Client: The target is a UspA domain-containing protein: MNNIQNILVCVTQQKTCERLIKKGAELKRNNEKSELYVIHVAKEGDNFLNNPFQDDALEYLFDISKEYGASMIVLRSNLIAKTIAEFARTNNVSDIVLGSSPSDYRNNSIIIELKSLLPAIQFHIVNGE

The starting minibinder is: MSEKAEKLLALLEKAEEEVQAAKSYREIMRILSEPGELLLEMSDEEVEEVVRADQGLNIIIYQAVILQGNQEKFERVTQVILDVVDQ

Folding the sequences together gives this model.
């Protein structure tokens, strides 16, 4: 039971995912025994990674995740924060990386809910993009 | 261990190696198809047998059941894993 175990990167859009994954990889370098996970949760009916060419978006995310040594998880759920929180609890996650932007109300709401669900998690919010 | 649990364990151990070597996400979906289909037919007790045998497979189990698109089964599998981890 150490204080930093595994690192979870929550991505929402193709254009910002590499910056977030890179931040997660930086945290992993400080804790080399940690596993790095990249998770994307899309609601029913939404395009994966906010990209109408969804297969290409998923292959891009796979390539970037593999480049940084991360395991890629893609889920479809209307309960995004609950799903991420359950994943974090079942996979010994201690650190979560998310993006925040004034124009992304959906993601900002998810961050607030995740902090409530996971009060012991260290959150790393990457702003402005 | 039940017959389905033994089969799933073998499929997942092979899939873990193949996923590490995969060069596309489409290939991962193909690799995980058979274990995912088997998971849909397994009871909670049978899934628990596999989880207890090797918790290092939990991430592959998640990926396999997710690709089946069955939210109820995903939630049941999640609960089985949580029950084992919490012991």
């Amino acid at each position: 039971m150490n204080n930093i175990q595994n690192i979870l990167v929550c991505v929402t859009q193709q254009k910002t995912c590499e910056r977030l994954i890179k931040k997660g990889a930086e945290l992993k370098r400080n804790n080399e025994k940690s596993e790095l996970y990249v998770i994307h949760v899309a609601k029913e009916g939404d395009n994966f990674l906010n990209n109408p060419f969804q297969d290409d978006a998923l292959e891009y995310l796979f390539d970037i995740s593999k480049e940084y040594g991360a395991s890629m998880i893609v889920l479809r759920s209307n309960l995004i924060a609950k799903t991420i929180a359950e994943f974090a609890r079942t996979n010994n996650v201690s650190d979560i990386v998310l993006g925040s932007s004034p124009s992304d109300y959906r993601n900002n709401s998810i961050i607030i809910e995740l902090k409530s669900l996971l009060p012991a998690i260290q959150f790393h919010i990457v702003n402005g993009e | 261990m039940s017959e389905k649990a033994e089969k799933l364990l073998a499929l997942l151990e092979k899939a873990e190696e193949e996923v590490q070597a995969a060069k596309s996400y489409r290939e991962i979906m193909r690799i995980l198809s058979e274990p995912g289909e088997l998971l849909l037919e397994m009871s909670d007790e049978e899934v628990e047998e596999v989880v207890r045998a090797d918790q290092g497979l939990n991430i592959i189990i998640y990926q396999a059941v997710i690709l089946q698109g069955n939210q109820e089964k995903f939630e049941r599998v999640t609960q089985v894993i949580l029950d084992v981890v919490d012991q």

Consultant: Every structure and outcome discussed here is predicted by a model, and none is measured in an experiment.

Client: The first round makes two mutations in the binder, K23F and Y25I. What happens?

Consultant: Loop residue K23 only grazes target F62. Y25, in helix 2, rests against target L58, F62 and M72, and its backbone hydrogen-bonds to target E59. The variant scores below the starting design, which remains the parent, the design each round builds on. No reliable binding pose emerges. A β-branched isoleucine may suit this spot poorly, but the two mutations cannot be separated.

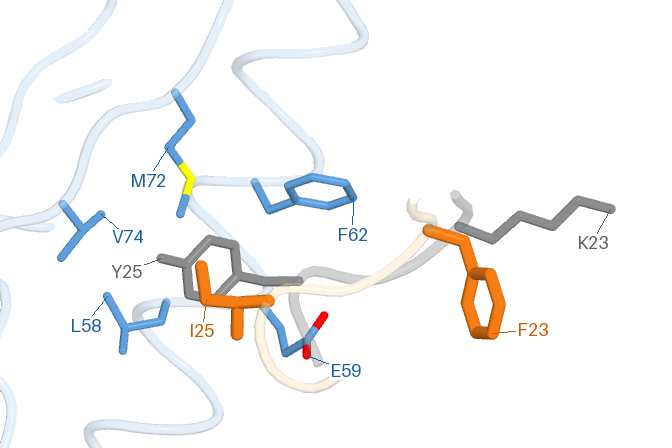
Y25I and K23F near target L58, E59, F62, M72 and V74, with old side chains gray, new ones orange and target residues blue. In every panel, a dashed line is a polar contact in that particular model; the text counts only contacts that most of the models share.

Client: What about Y25P alone?

Consultant: This replaces the same tyrosine, with its hydrophobic contacts and its backbone bond to target E59. The modelled interaction gets weaker, and the binder's placement becomes uncertain. Proline has no backbone NH to donate and restricts the chain's geometry, so it probably disturbs how helix 2 meets that glutamate.

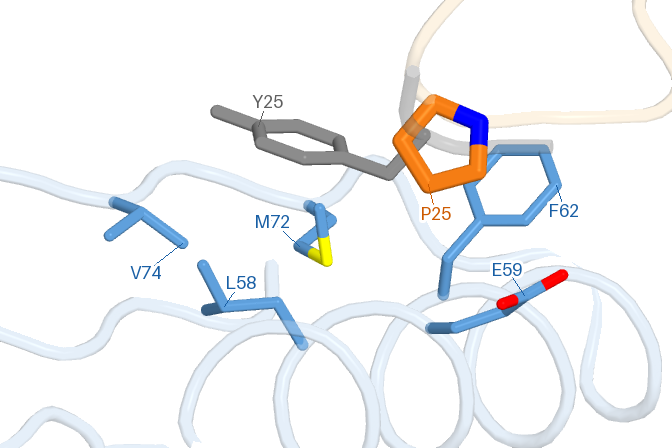
Y25P beside target L58, E59, F62, M72 and V74.

Client: And K23L with T78Y?

Consultant: K23 brushes target F62, while T78, in helix 5, lies against target E86. The pair scores level with the parent and is not kept. L23 skims target F62, D63 and K66, Y78 still meets target E86, and binder Y62 stops packing against target T90. The larger side chains seem to add little overall.

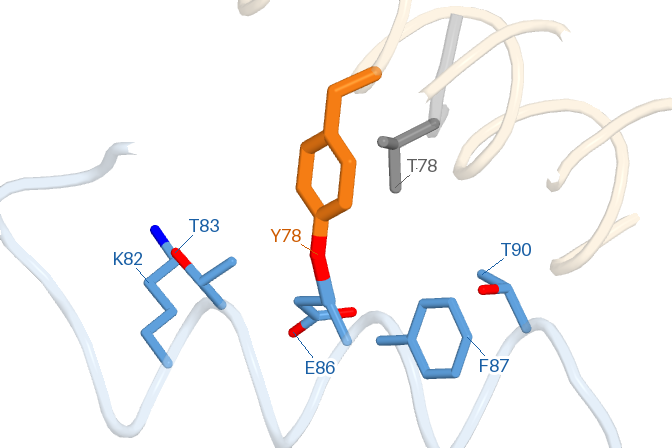
T78Y among target K82, T83, E86, F87 and T90.

Client: How does Q63H fare?

Consultant: Q63, in helix 4, hydrogen-bonds to the backbone of target M72. The modelled interaction hardly changes, so the parent stays. Histidine makes only a glancing contact with that methionine, suggesting that the bond contributes little in this parent.

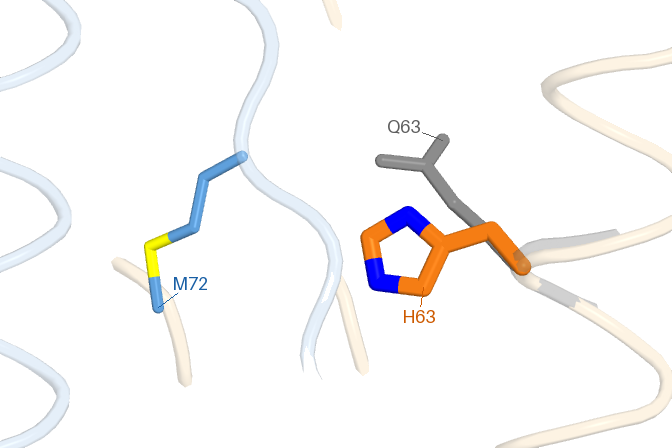
Q63H next to target M72.

Client: What do K23T and R26P do together?

Consultant: K23 sits at the edge of target F62, and R26, in helix 2, bonds through its backbone to target E59. This variant scores below the parent and is dropped. It has no dependable pose. Proline would remove a backbone NH near the glutamate, a plausible cause, though this round does not isolate it.

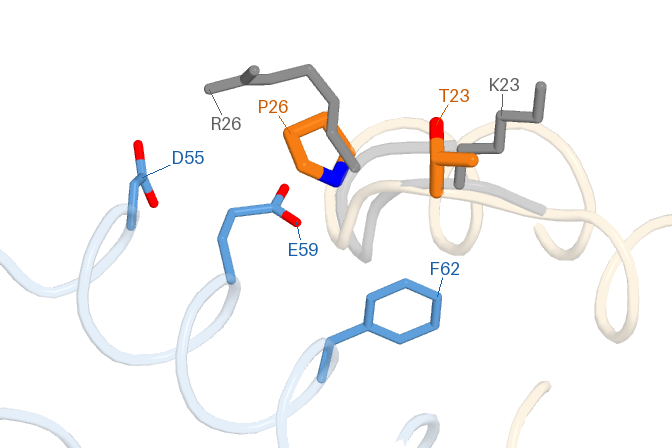
R26P and K23T, laid onto the parent's pose, with target D55, E59 and F62.

Client: What comes of A21L?

Consultant: A21, in helix 1, is just within reach of target K66. The result is about even with the parent, and alanine stays. Leucine makes the same faint contact, so its extra hydrophobic surface apparently finds nothing to cover.

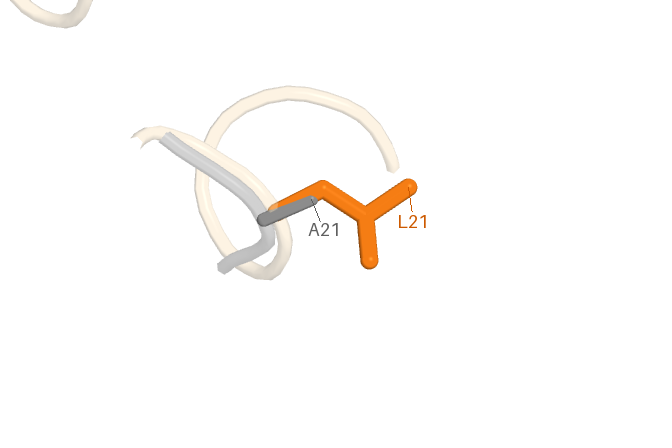
A21L, with no target residue close enough to be drawn.

Client: And I59S?

Consultant: I59, in helix 4, nestles against target Y37, I73 and F87. The modelled interaction gets much stronger, and this variant becomes the parent. Serine still meets target Y37 and F87, and its backbone now hydrogen-bonds to target N91. Elsewhere, the backbone of binder Q20 bonds to target K66, binder N58 bonds to the backbone of target T90, and binder Q63 settles against target I73. Such widespread gains suggest that isoleucine is too bulky here and that a small residue lets the whole binder seat better.

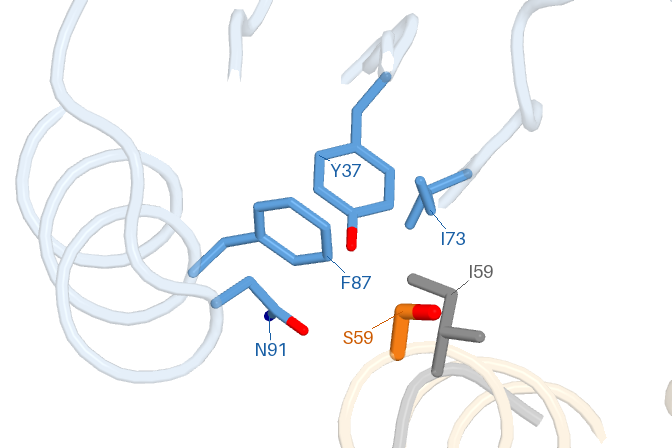
I59S among target Y37, I73, F87 and N91.

Client: With S59 in place, what does Y62F do?

Consultant: Binder Y62, in helix 4, leans on target F87 and T90 and hydrogen-bonds to that threonine. The mutant scores below the parent and is set aside. Phenylalanine keeps only the contact with target F87. Possibly a rigid ring fits this site less well when it has no hydroxyl to anchor it.

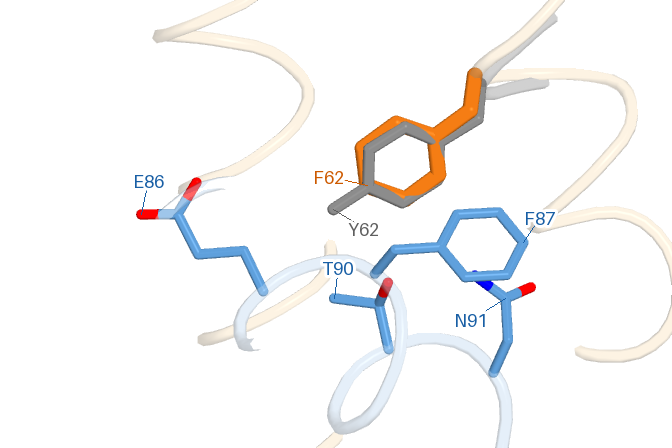
Y62F facing target E86, F87, T90 and N91.

Client: How about K23T by itself?

Consultant: K23 still just brushes target F62. There is no real change in the modelled interaction, and the parent holds. Threonine grazes target F62 and D63, while binder S59 loses its packing against target F87. This points toward proline as the trouble in the earlier K23T and R26P pair, although the parent differs.

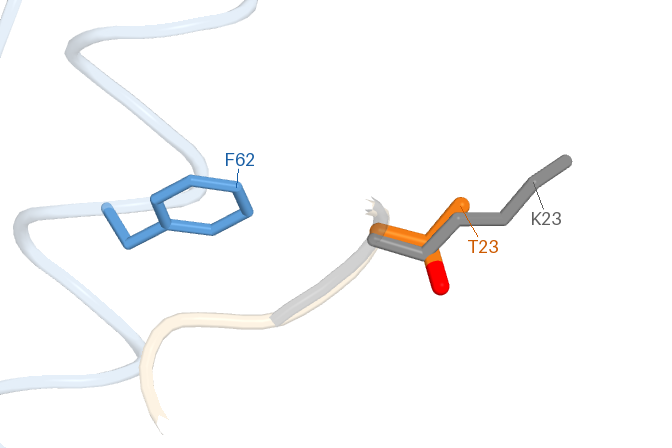
K23T close to target F62.

Client: What happens with T78H?

Consultant: T78 rests on target E86. The variant falls far below the parent, with no trustworthy pose, so contacts cannot explain the drop. Size alone is an unlikely answer, since tyrosine is tolerated here alongside K23L in the starting design.

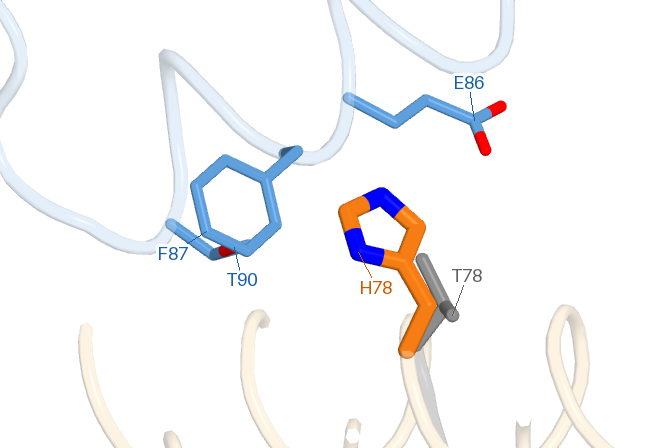
T78H beside target E86, F87 and T90.

Client: And Q63I?

Consultant: In this parent, binder Q63 lies against target I73. The modelled interaction gets weaker, so glutamine stays. Isoleucine keeps that contact, but neighboring binder Y62 loses its hydrogen bond to target T90. Branching close to the backbone may nudge this part of helix 4 out of position.

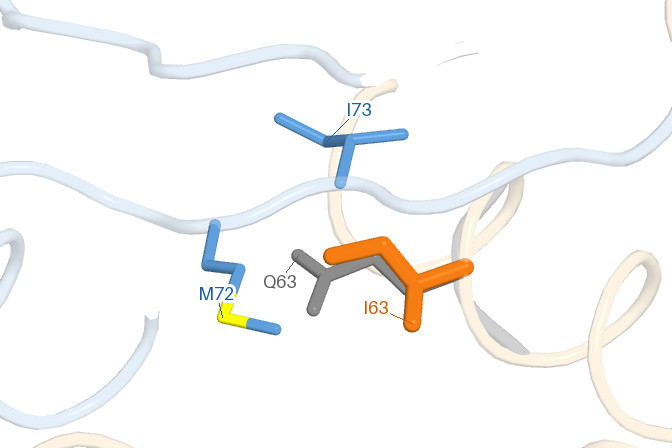
Q63I with target M72 and I73.

Client: What about Q63F together with I81S?

Consultant: Q63 contacts target I73, and I81, in helix 5, sits against target T90. The pair scores far below the parent and is discarded. F63 reaches both M72 and I73 on the target, and S81 still meets target T90, so the contacts offer no clear explanation. The ring may crowd the interface, or serine may bury less surface, and either mutation could be responsible.

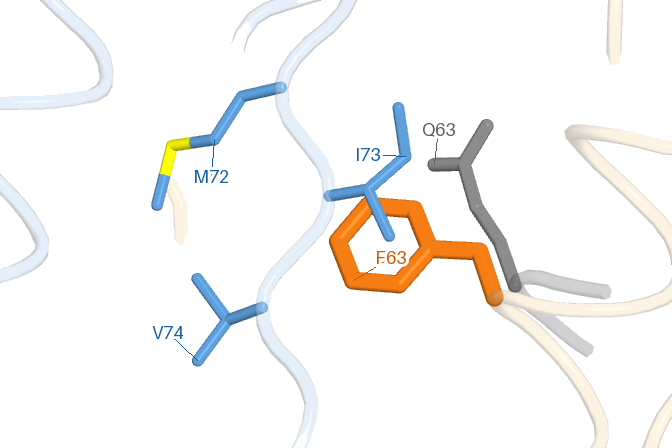
Q63F alongside target M72, I73 and V74.

Client: How does A21I turn out?

Consultant: A21 has only a faint contact with target K66. The variant roughly ties with the parent and is not carried forward. Isoleucine, like leucine, merely skims that lysine, so this side chain probably lies outside the useful interface.

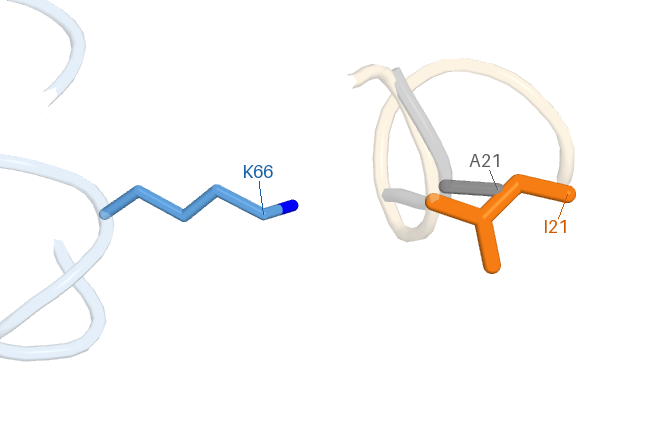
A21I near target K66.

Client: And K23Q?

Consultant: K23 lightly touches target F62. The modelled interaction stays much the same, as does the parent. Glutamine grazes target F62 and D63, just as threonine does, which fits a peripheral loop position with little preference between them.

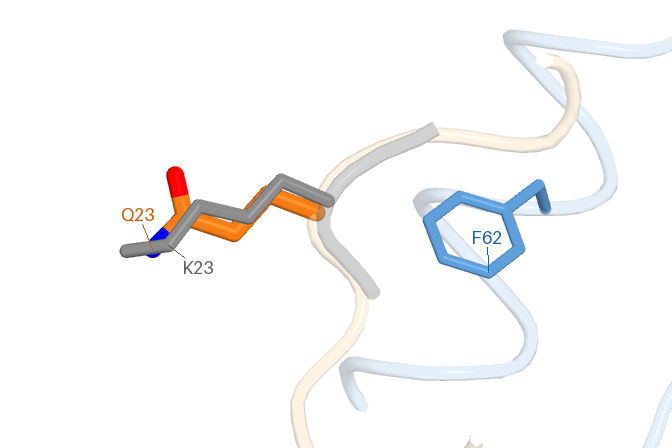
K23Q next to target F62.

Client: What do R26N and Y62M give?

Consultant: R26 makes the backbone bond to target E59. Y62 packs against target F87 and T90 and hydrogen-bonds to the latter. Together the mutations score far above the parent, and both are carried forward. N26 keeps the backbone bond, while M62 retains only the packing against target F87, so no added contact explains the gain. Flexible methionine may fit where phenylalanine is awkward, or asparagine may suit the beginning of helix 2, but neither can take the credit alone.

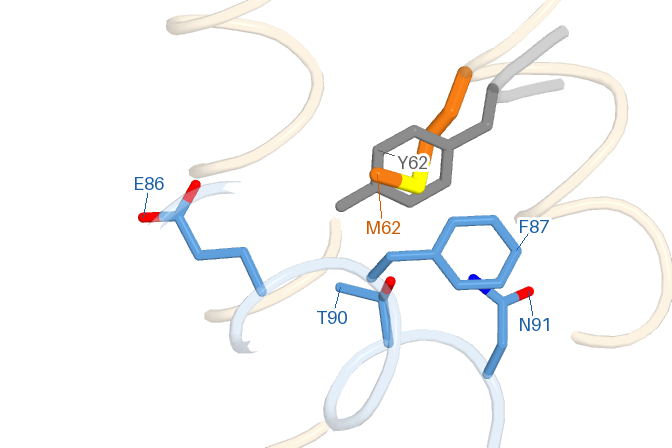
Y62M among target E86, F87, T90 and N91.

Client: On that parent, what does I66N do?

Consultant: Binder I66, in helix 4, rests against target L75. The modelled interaction gets stronger, making this the new parent. Asparagine preserves that contact and adds a hydrogen bond to the backbone of target R76, while binder F74 gains packing against target T83. The amide probably helps by pairing with an exposed backbone group on the target's strand, which isoleucine's side chain cannot do.

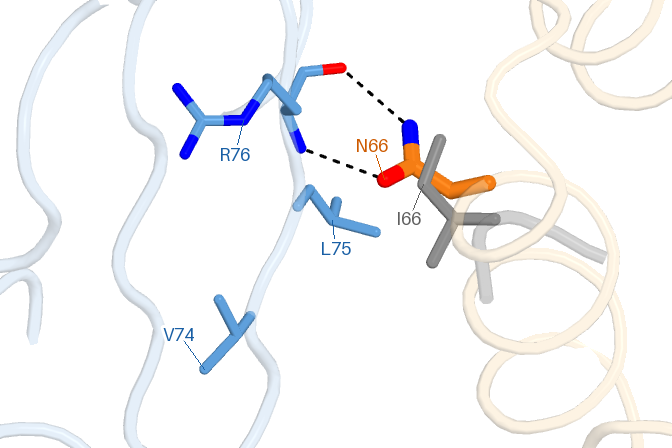
I66N beside target V74, L75 and R76.

Client: What about S24N?

Consultant: S24, in the loop before helix 2, lies at the fringe of target E59 and F62. It is about a draw with the parent, so serine stays. Asparagine makes the same light contacts, and either small polar residue seems able to serve here.

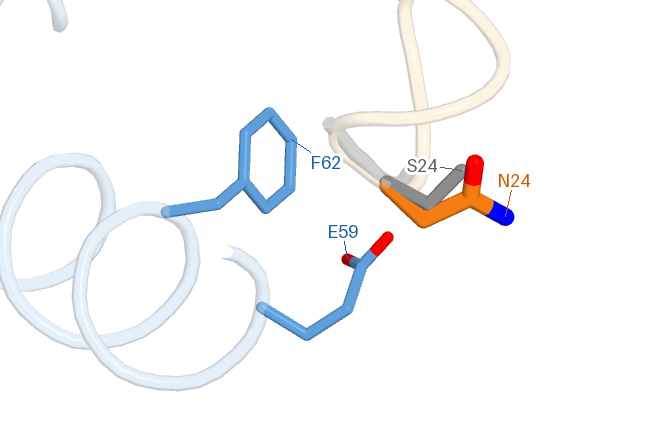
S24N near target E59 and F62.

Client: How does D86Q fare?

Consultant: Binder D86, in helix 5, forms a salt bridge with target R89. The modelled interaction is essentially unchanged, and the parent is retained. Glutamine has no lasting contact with the target. The bridge is probably worth little, as is common when water competes for charged groups at an interface's rim.

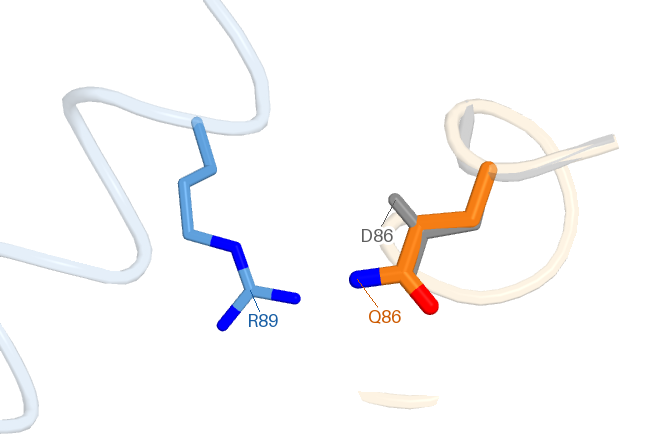
D86Q with target R89.

Client: And Y25Q?

Consultant: Y25 now covers target L58, F62, M72 and V74, with its backbone bonded to target E59. The variant scores on a par with the parent, which stays. Glutamine keeps the backbone bond and still packs against target F62 and M72. The ring therefore looks dispensable in this parent, and the earlier results with proline and isoleucine may owe more to backbone geometry than to lost aromatic contact.

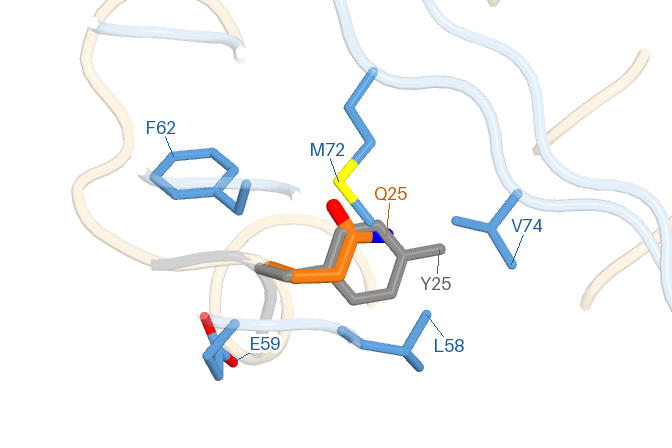
Y25Q among target L58, E59, F62, M72 and V74.

Client: Which design ranks highest overall?

Consultant: The one carrying R26N, I59S, Y62M and I66N, whose modelled interaction is far stronger than the starting design's. Its sequence is: MSEKAEKLLALLEKAEEEVQAAKSYNEIMRILSEPGELLLEMSDEEVEEVVRADQGLNSIIMQAVNLQGNQEKFERVTQVILDVVDQ

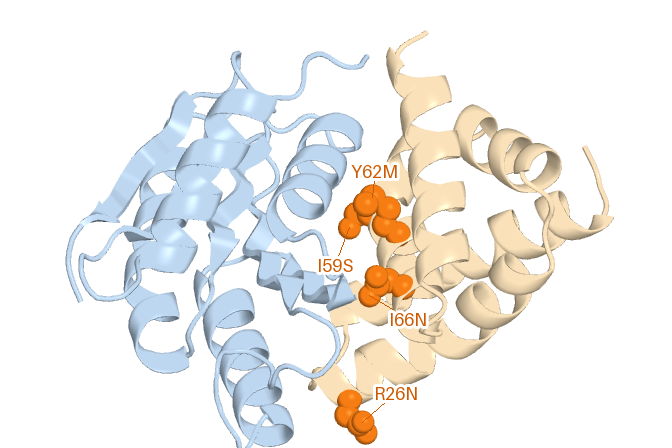
The whole final complex, with the target pale blue, the binder pale orange and the side chains that differ from the start as orange spheres.

Client: So what does this target want from a binder?

Consultant: The predictions favor a close-fitting helix 4 that combines packing with hydrogen bonds. At binder position 59, they prefer small serine to isoleucine beside target F87 and N91. At 66, they favor an amide that lies against target L75 and reaches the backbone of target R76. Glutamine suits 63, against target I73. Methionine at 62, against target F87, is favored together with asparagine at 26, though their separate effects are unknown.

In helix 2, the favored designs keep the backbones of binder residues 25 and 26 bonded to target E59. Tyrosine or glutamine at 25 can cover target F62 and M72, with binder I28 also meeting that phenylalanine. The backbones of binder Q20 and A22 hold target K66. In helix 5, binder F74 meets target L75 and T83, while binder T78, I81 and L82 lie along the target helix bearing E86, R89 and T90.

The predictions argue against proline at binder position 25 and probably 26, phenylalanine at 62, isoleucine at 63 and histidine at 78. They also disfavor K23F with Y25I, and Q63F with I81S. The single mutations at 21, 23, 24 and 86 make little difference. Overall, they favor side chains that leave room for the binder to seat and form its hydrogen bonds, and they show no reward for simply adding hydrophobic bulk.